Design review of a nanobody against a DUF7123 domain-containing protein

A tryptophan lay in a loop at the binding site, accompanied by other aromatic rings and a pair of lysines. It belonged to the target, a DUF7123 domain-containing protein from Methanomicrobiales, and the sequence used may represent just one domain.

Target sequence: MVSDLELQTTAYNSTQQRIINYLKAGVSSGTRFFKAKYIAKELGISSRAVGTNLALLAEKCLELEIVQWGYSTSTTWMVKARQYLN

Starting nanobody (VHH): EVQLVESGGGLVQPGGSLRLSCAASGRSFEIFDAAWYRQAPGKGRELVAGIDDDHDTDYADSVKGRFTISRDNAKNTLYLQMNSLRPEDTAVYYCVAIVEDLSRRRRGDGLYDEYWGQGTLVTVSS

Structure prediction before any mutation:
């Protein structure tokens, strides 16, 4: 059963969904650290677009916990699955 | 697996300088991102400075202009040059690195792990 809050925060645009799918594949294979520039190269979108969408997803993604590693200018992100949305 | 070992800590007077080193050792690895953290007595661990694989750097506001992070990839060694030291800089300093396992690179999934050193103590006092 999906809550009203989850419905309000789970609408992802196509770019965000592609990023989520990429992150989920990496997490499933055991990695927890991702660099925005390598995500950008793999998906064929700009690094700026990846960084912007990762910041948005860090606040709203229900499937993944997404946290910037290090400083605010870091382009490395820690990602893991959230345990509560099965 | 990769091991990080810090050195260069010690006792120094206010206004003095120290250079910390962090040597990485292991099999078939590359250092991706790295940083120095510190933990003062009775406080939480805080980020001091970071450097990525393109040599882009960032610093905590409290150390900007006084500390310089650098790396020598040929030696797998990180450095923190600390100038104009203050009593508030007294802490255990830790290096940390995000390391790529080169034995898995052909898989294309970018498997990276975080490794921490054991720390080196810096004491700044008269």

All structures and binding effects described here were predicted by computation, not measured. Numbering runs sequentially along each chain rather than by an antibody scheme.

At the start, the tryptophan, target W69, was surrounded by binder D33 from CDR1 and V96, I98 and E114 from CDR3. Binder D33, D53 and D54 formed salt bridges with the lysines, target K35 and K37, while CDR3 covered target F33 and the binder's framework residue L47 rested against target G70 and Y71. Each mutant was built on and compared with the working design, the best sequence up to that point.

Y59→M, in the binder's CDR2, left predicted binding about the same. Neither tyrosine nor methionine kept a consistent contact with the target, and the substitution was not retained.

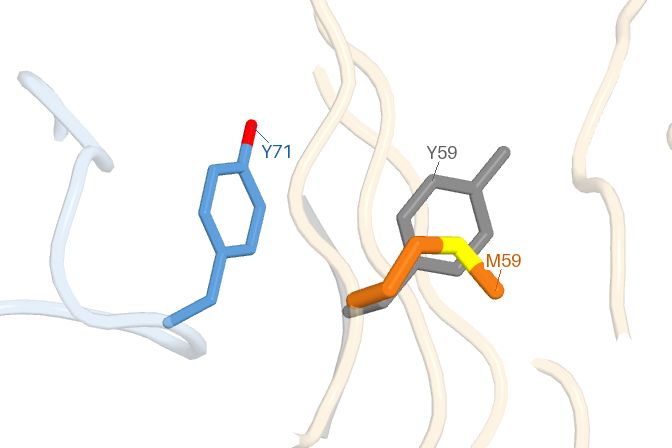
Y59→M is shown with the old side chain in gray, the new one in orange and target Y71 in blue. Each close-up shows one of several predicted models, with close polar atoms joined by dashes; a bond that most other predictions lack is treated as absent in the text.

D52→I in CDR2 with G110→P in CDR3 was about level by the score and was set aside. The isoleucine reached target W69, where the aspartate had lacked a stable partner, while position 110 only grazed target T31 either way. Binder D113 gained a salt bridge to target R32 and binder D54 lost its bridge to target K37, so gains and losses may have cancelled.

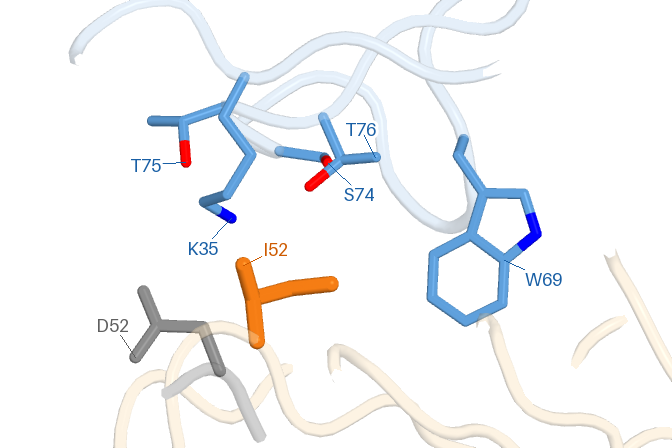
D52→I is shown with target K35, W69, S74, T75 and T76.

Y59→M combined with D113→N in CDR3 was expected neither to help nor to hurt. Position 59 still had no lasting contact, and position 113 only brushed target F33, with or without its charge. The starting sequence remained the working design.

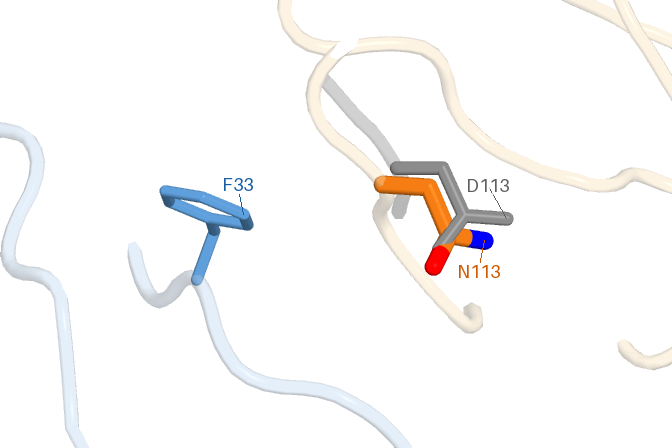
D113→N is shown with target F33.

F32→W in CDR1 with Y59→H made little difference to the calculation and was not kept. Tryptophan lay against target K35 and Y38 just as phenylalanine had, so the larger ring found no new partner. Histidine at 59 was as uninvolved as tyrosine.

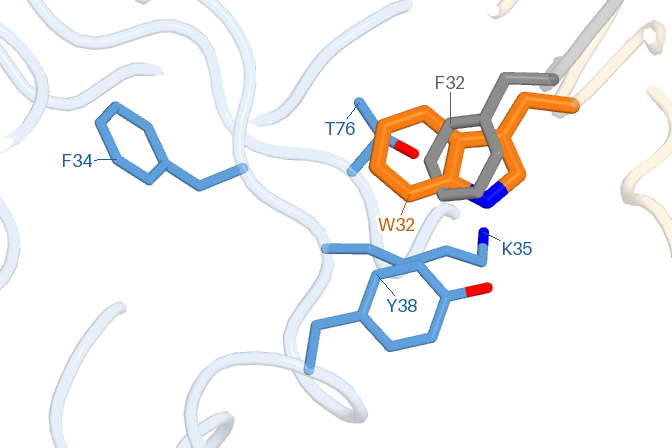
F32→W is shown with target F34, K35, Y38 and T76.

F32→N with I98→L was predicted to bind better. Asparagine gave up the ring's contact with target Y38 but stayed against target K35 and hydrogen-bonded to it, an interaction that a phenyl ring cannot offer. Leucine, like isoleucine, sat against target F33 and W69, and binder Y59 gained a backbone hydrogen bond to target Y71. A polar partner for the lysine or a better-fitting aliphatic shape could have been responsible, but this mutant did not separate them. Both substitutions entered the working design.

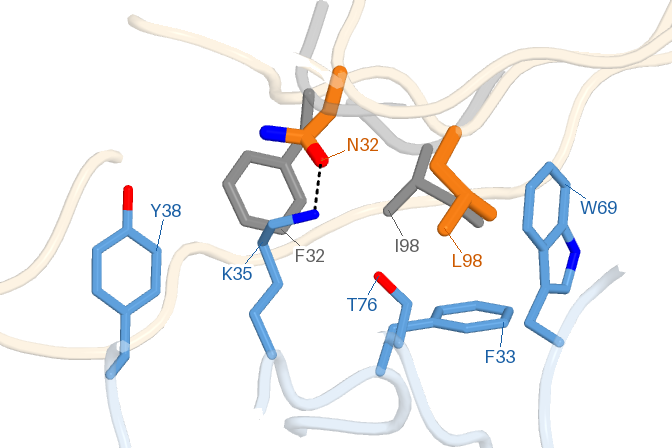
I98→L and F32→N are shown with target F33, K35, Y38, W69 and T76.

D33→L was strongly disfavored by the calculation and was discarded. The aspartate had made a salt bridge with target K35, hydrogen-bonded to target T76 and rested on target W69. With leucine, the nanobody could not be placed reliably, probably because a hydrocarbon side chain could supply neither polar interaction.

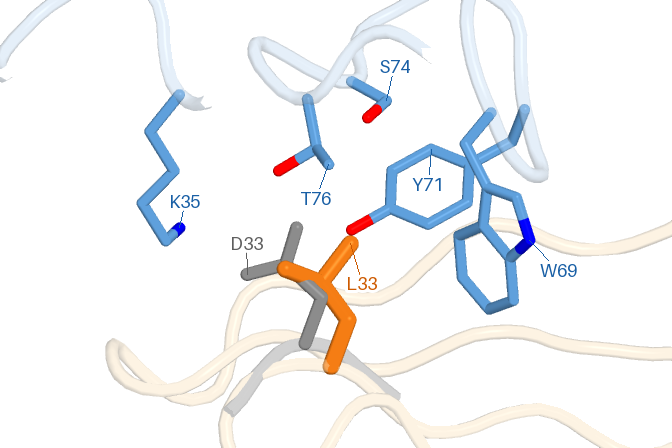
D33→L is shown with target K35, W69, Y71, S74 and T76.

G110→P on its own was expected to give a much stronger binder, and it was carried forward. Glycine had only skimmed target T31 and F33, whereas proline settled against target Y38, and binder D109 shifted from that ring to target Y22. Binder Y59 lost its backbone bond to target Y71, and binder L111 left target T31. Proline restricts the backbone and fits well against aromatic rings, so it may have held CDR3 in a useful shape. Any such effect depended on context, since it had brought no net gain alongside D52→I in the starting sequence.

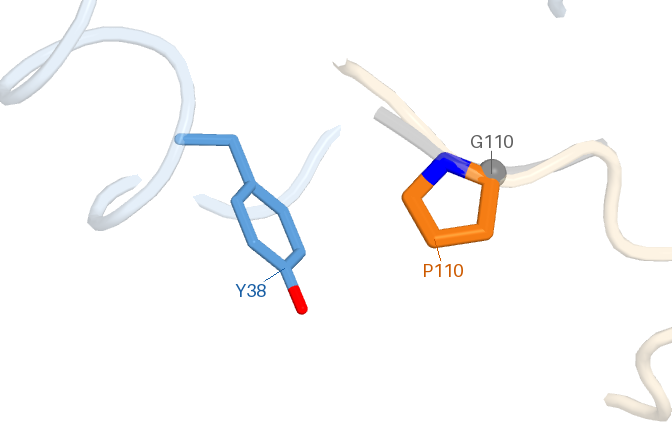
G110→P is shown with target Y38.

R106→S in CDR3 was inferior by the score and was not adopted. Arginine had hydrogen-bonded to target T31, which serine was presumably too short to reach. Binder L111 returned to that threonine, apparently without making up the loss.

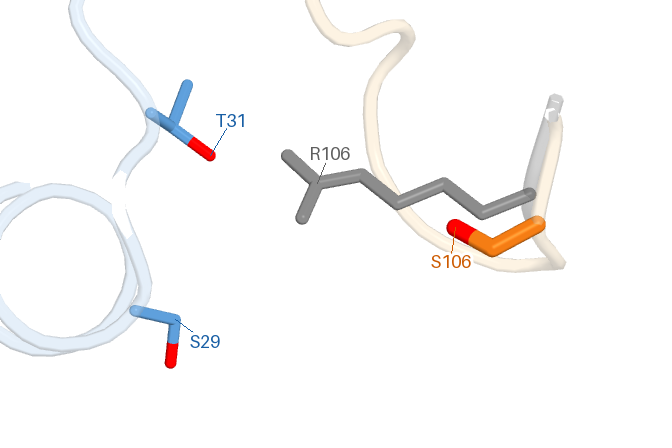
R106→S is shown with target S29 and T31.

A34→G in CDR1 with P110→W was predicted to bind far worse and was dropped. Position 34 remained at the fringe of target W69, and tryptophan kept proline's contact with target Y38. However, binder D109 lost its packing and hydrogen bond with target Y22, and binder R106 its bond to target T31, although binder L98 gained target T76. CDR3 may have rearranged without its proline, but added flexibility from the glycine could also have contributed.

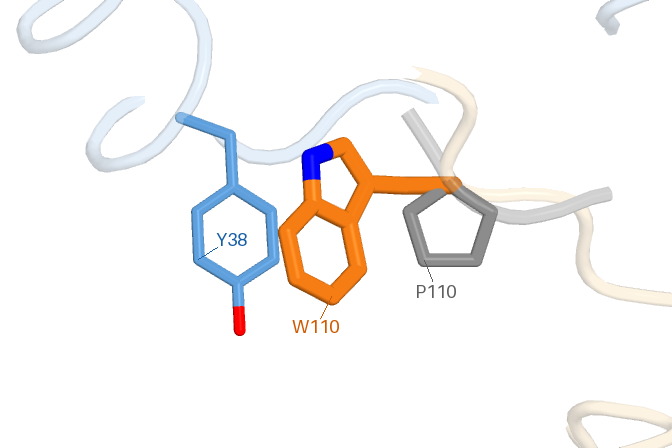
P110→W is shown with target Y38.

Y59→L with Y112→D in CDR3 was expected to hurt greatly and was rejected. Position 59 again had no regular partner. Binder Y112 had lain against target F33 and K35, whereas aspartate scarcely reached F33. Despite new CDR3 contacts elsewhere, binder D54, D58 and R106 lost interactions with target K37, T73 and T31, respectively. Removal of the ring at 112 was the likelier cause, given the earlier tolerance at 59, but it was not tested alone.

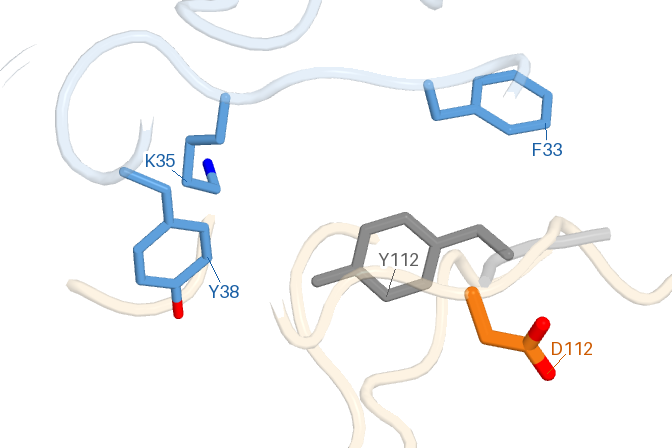
Y112→D is shown with target F33, K35 and Y38.

D58→T in CDR2 was predicted to bind about as well as the working design, which stayed unchanged. Threonine preserved the contact with target Y71 but lost the aspartate's packing and hydrogen bond with target T73, suggesting that those added little.

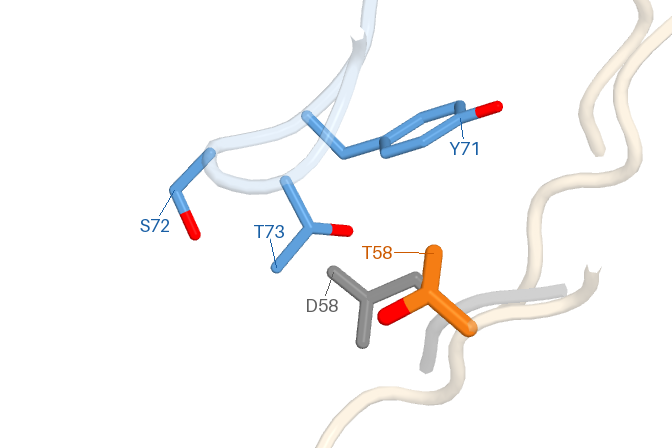
D58→T is shown with target Y71, S72 and T73.

N32→P with Y112→W was far inferior by the score and was not kept. Proline lost the asparagine's hydrogen bond to target K35 and hardly met that lysine, and binder D53 lost its salt bridge to it. Tryptophan retained the tyrosine's partners and added target Y38 and T76, while binder R106 let go of target T31. Poorer pairing with the lysine may have outweighed the broader packing, though either substitution could have done the damage.

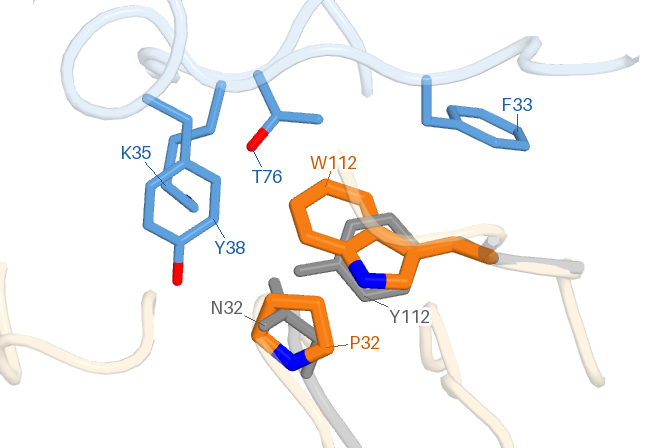
Y112→W and N32→P are shown with target F33, K35, Y38 and T76.

D53→W in CDR2 with L98→I was heavily disfavored by the calculation and was set aside. The aspartate had bridged target K35 and K37, while tryptophan found no lasting partner. Isoleucine kept leucine's contacts with target F33 and W69 and added T76, but binder R106 and D109 lost their hold on target T31 and Y22. The missing charge was a plausible cause, although the reversion at 98 may have shared the blame.

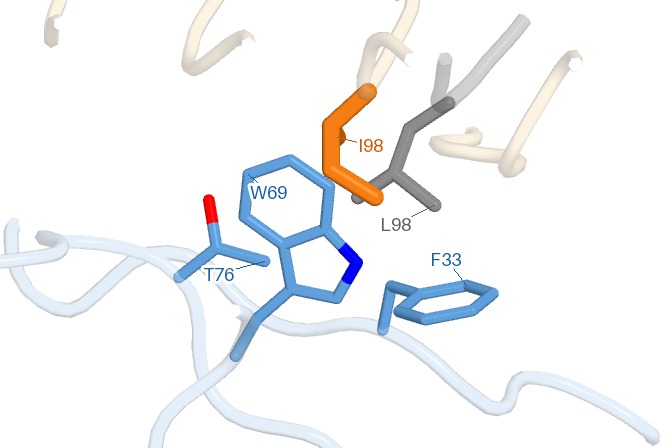
L98→I is shown with target F33, W69 and T76.

N32→R with D53→Y was expected to be a much weaker binder and was discarded. In place of the asparagine's hydrogen bond to target K35, arginine put a positive charge near target K37. Tyrosine replaced none of the aspartate's salt bridges, and binder D54 also lost its bridge to K37. Repulsion and lost charge pairing probably outweighed the new contacts made by binder D58 and D109.

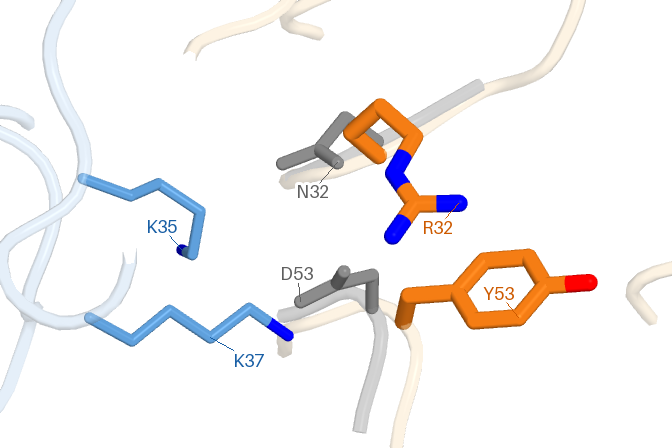
D53→Y and N32→R are shown with target K35 and K37.

V96→Y was predicted to bind much worse, so valine stayed. It had nestled against target W69, whereas tyrosine hydrogen-bonded to that residue. Binder L98 lost its packing on the tryptophan and binder E114 its hydrogen bond to it, suggesting that the bulky ring crowded out its neighbors.

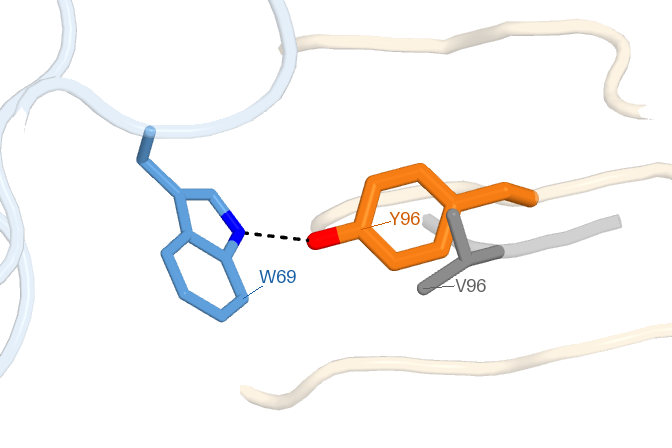
V96→Y is shown with target W69.

D33→Y was expected to hurt severely and was rejected. The aspartate's contacts with target K35, W69 and T76 gave way to a complex with no dependable arrangement. Together with the leucine result, this suggested a need for a small, negatively charged side chain, which tyrosine's hydroxyl did not meet.

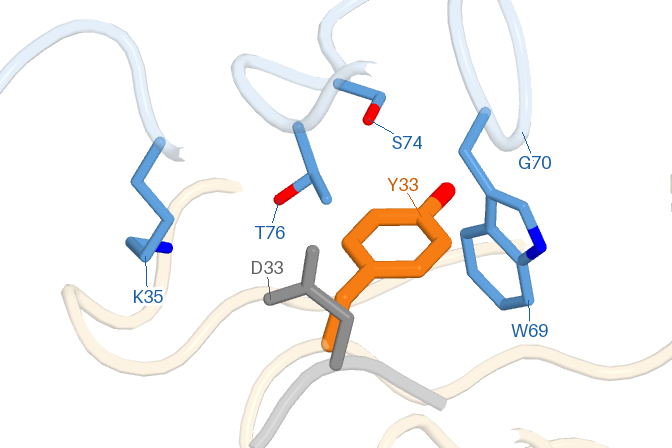
D33→Y is shown with target K35, W69, G70, S74 and T76.

The best design overall carried F32→N, I98→L and G110→P. It was predicted to bind far better than the starting nanobody, with moderate confidence in the modelled interface.

Final nanobody: EVQLVESGGGLVQPGGSLRLSCAASGRSFEINDAAWYRQAPGKGRELVAGIDDDHDTDYADSVKGRFTISRDNAKNTLYLQMNSLRPEDTAVYYCVALVEDLSRRRRGDPLYDEYWGQGTLVTVSS

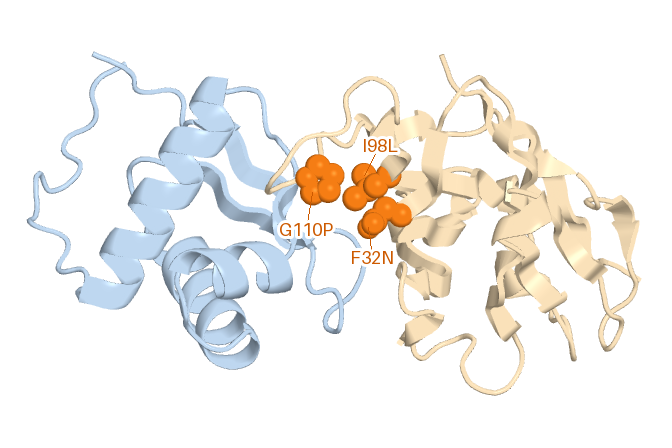
The whole final complex is shown with the target in pale blue, the binder in pale orange and the side chains that differ from the start as orange spheres.

The predictions favored a binder that met target K35 and K37 with acidic side chains at 33, 53 and 54, with the clearest evidence for D33. Around target W69 and F33, they favored a compact valine at 96, accompanied by L98, the ring of Y112 and a hydrogen bond from E114. The small polar N32 and aliphatic L98 were favored as a pair. In that background, proline was preferred at 110, lying against target Y38 with binder D109 on target Y22, and the long side chain of binder R106 was worth keeping near target T31.

Binder positions 58, 59 and 113 appeared more tolerant. The calculations argued against leucine or tyrosine at 33, a bulky ring at 96 and serine at 106. On the less direct evidence of paired substitutions, they also argued against aromatics at 53, proline or arginine at 32, tryptophan at 110, and aspartate or tryptophan at 112.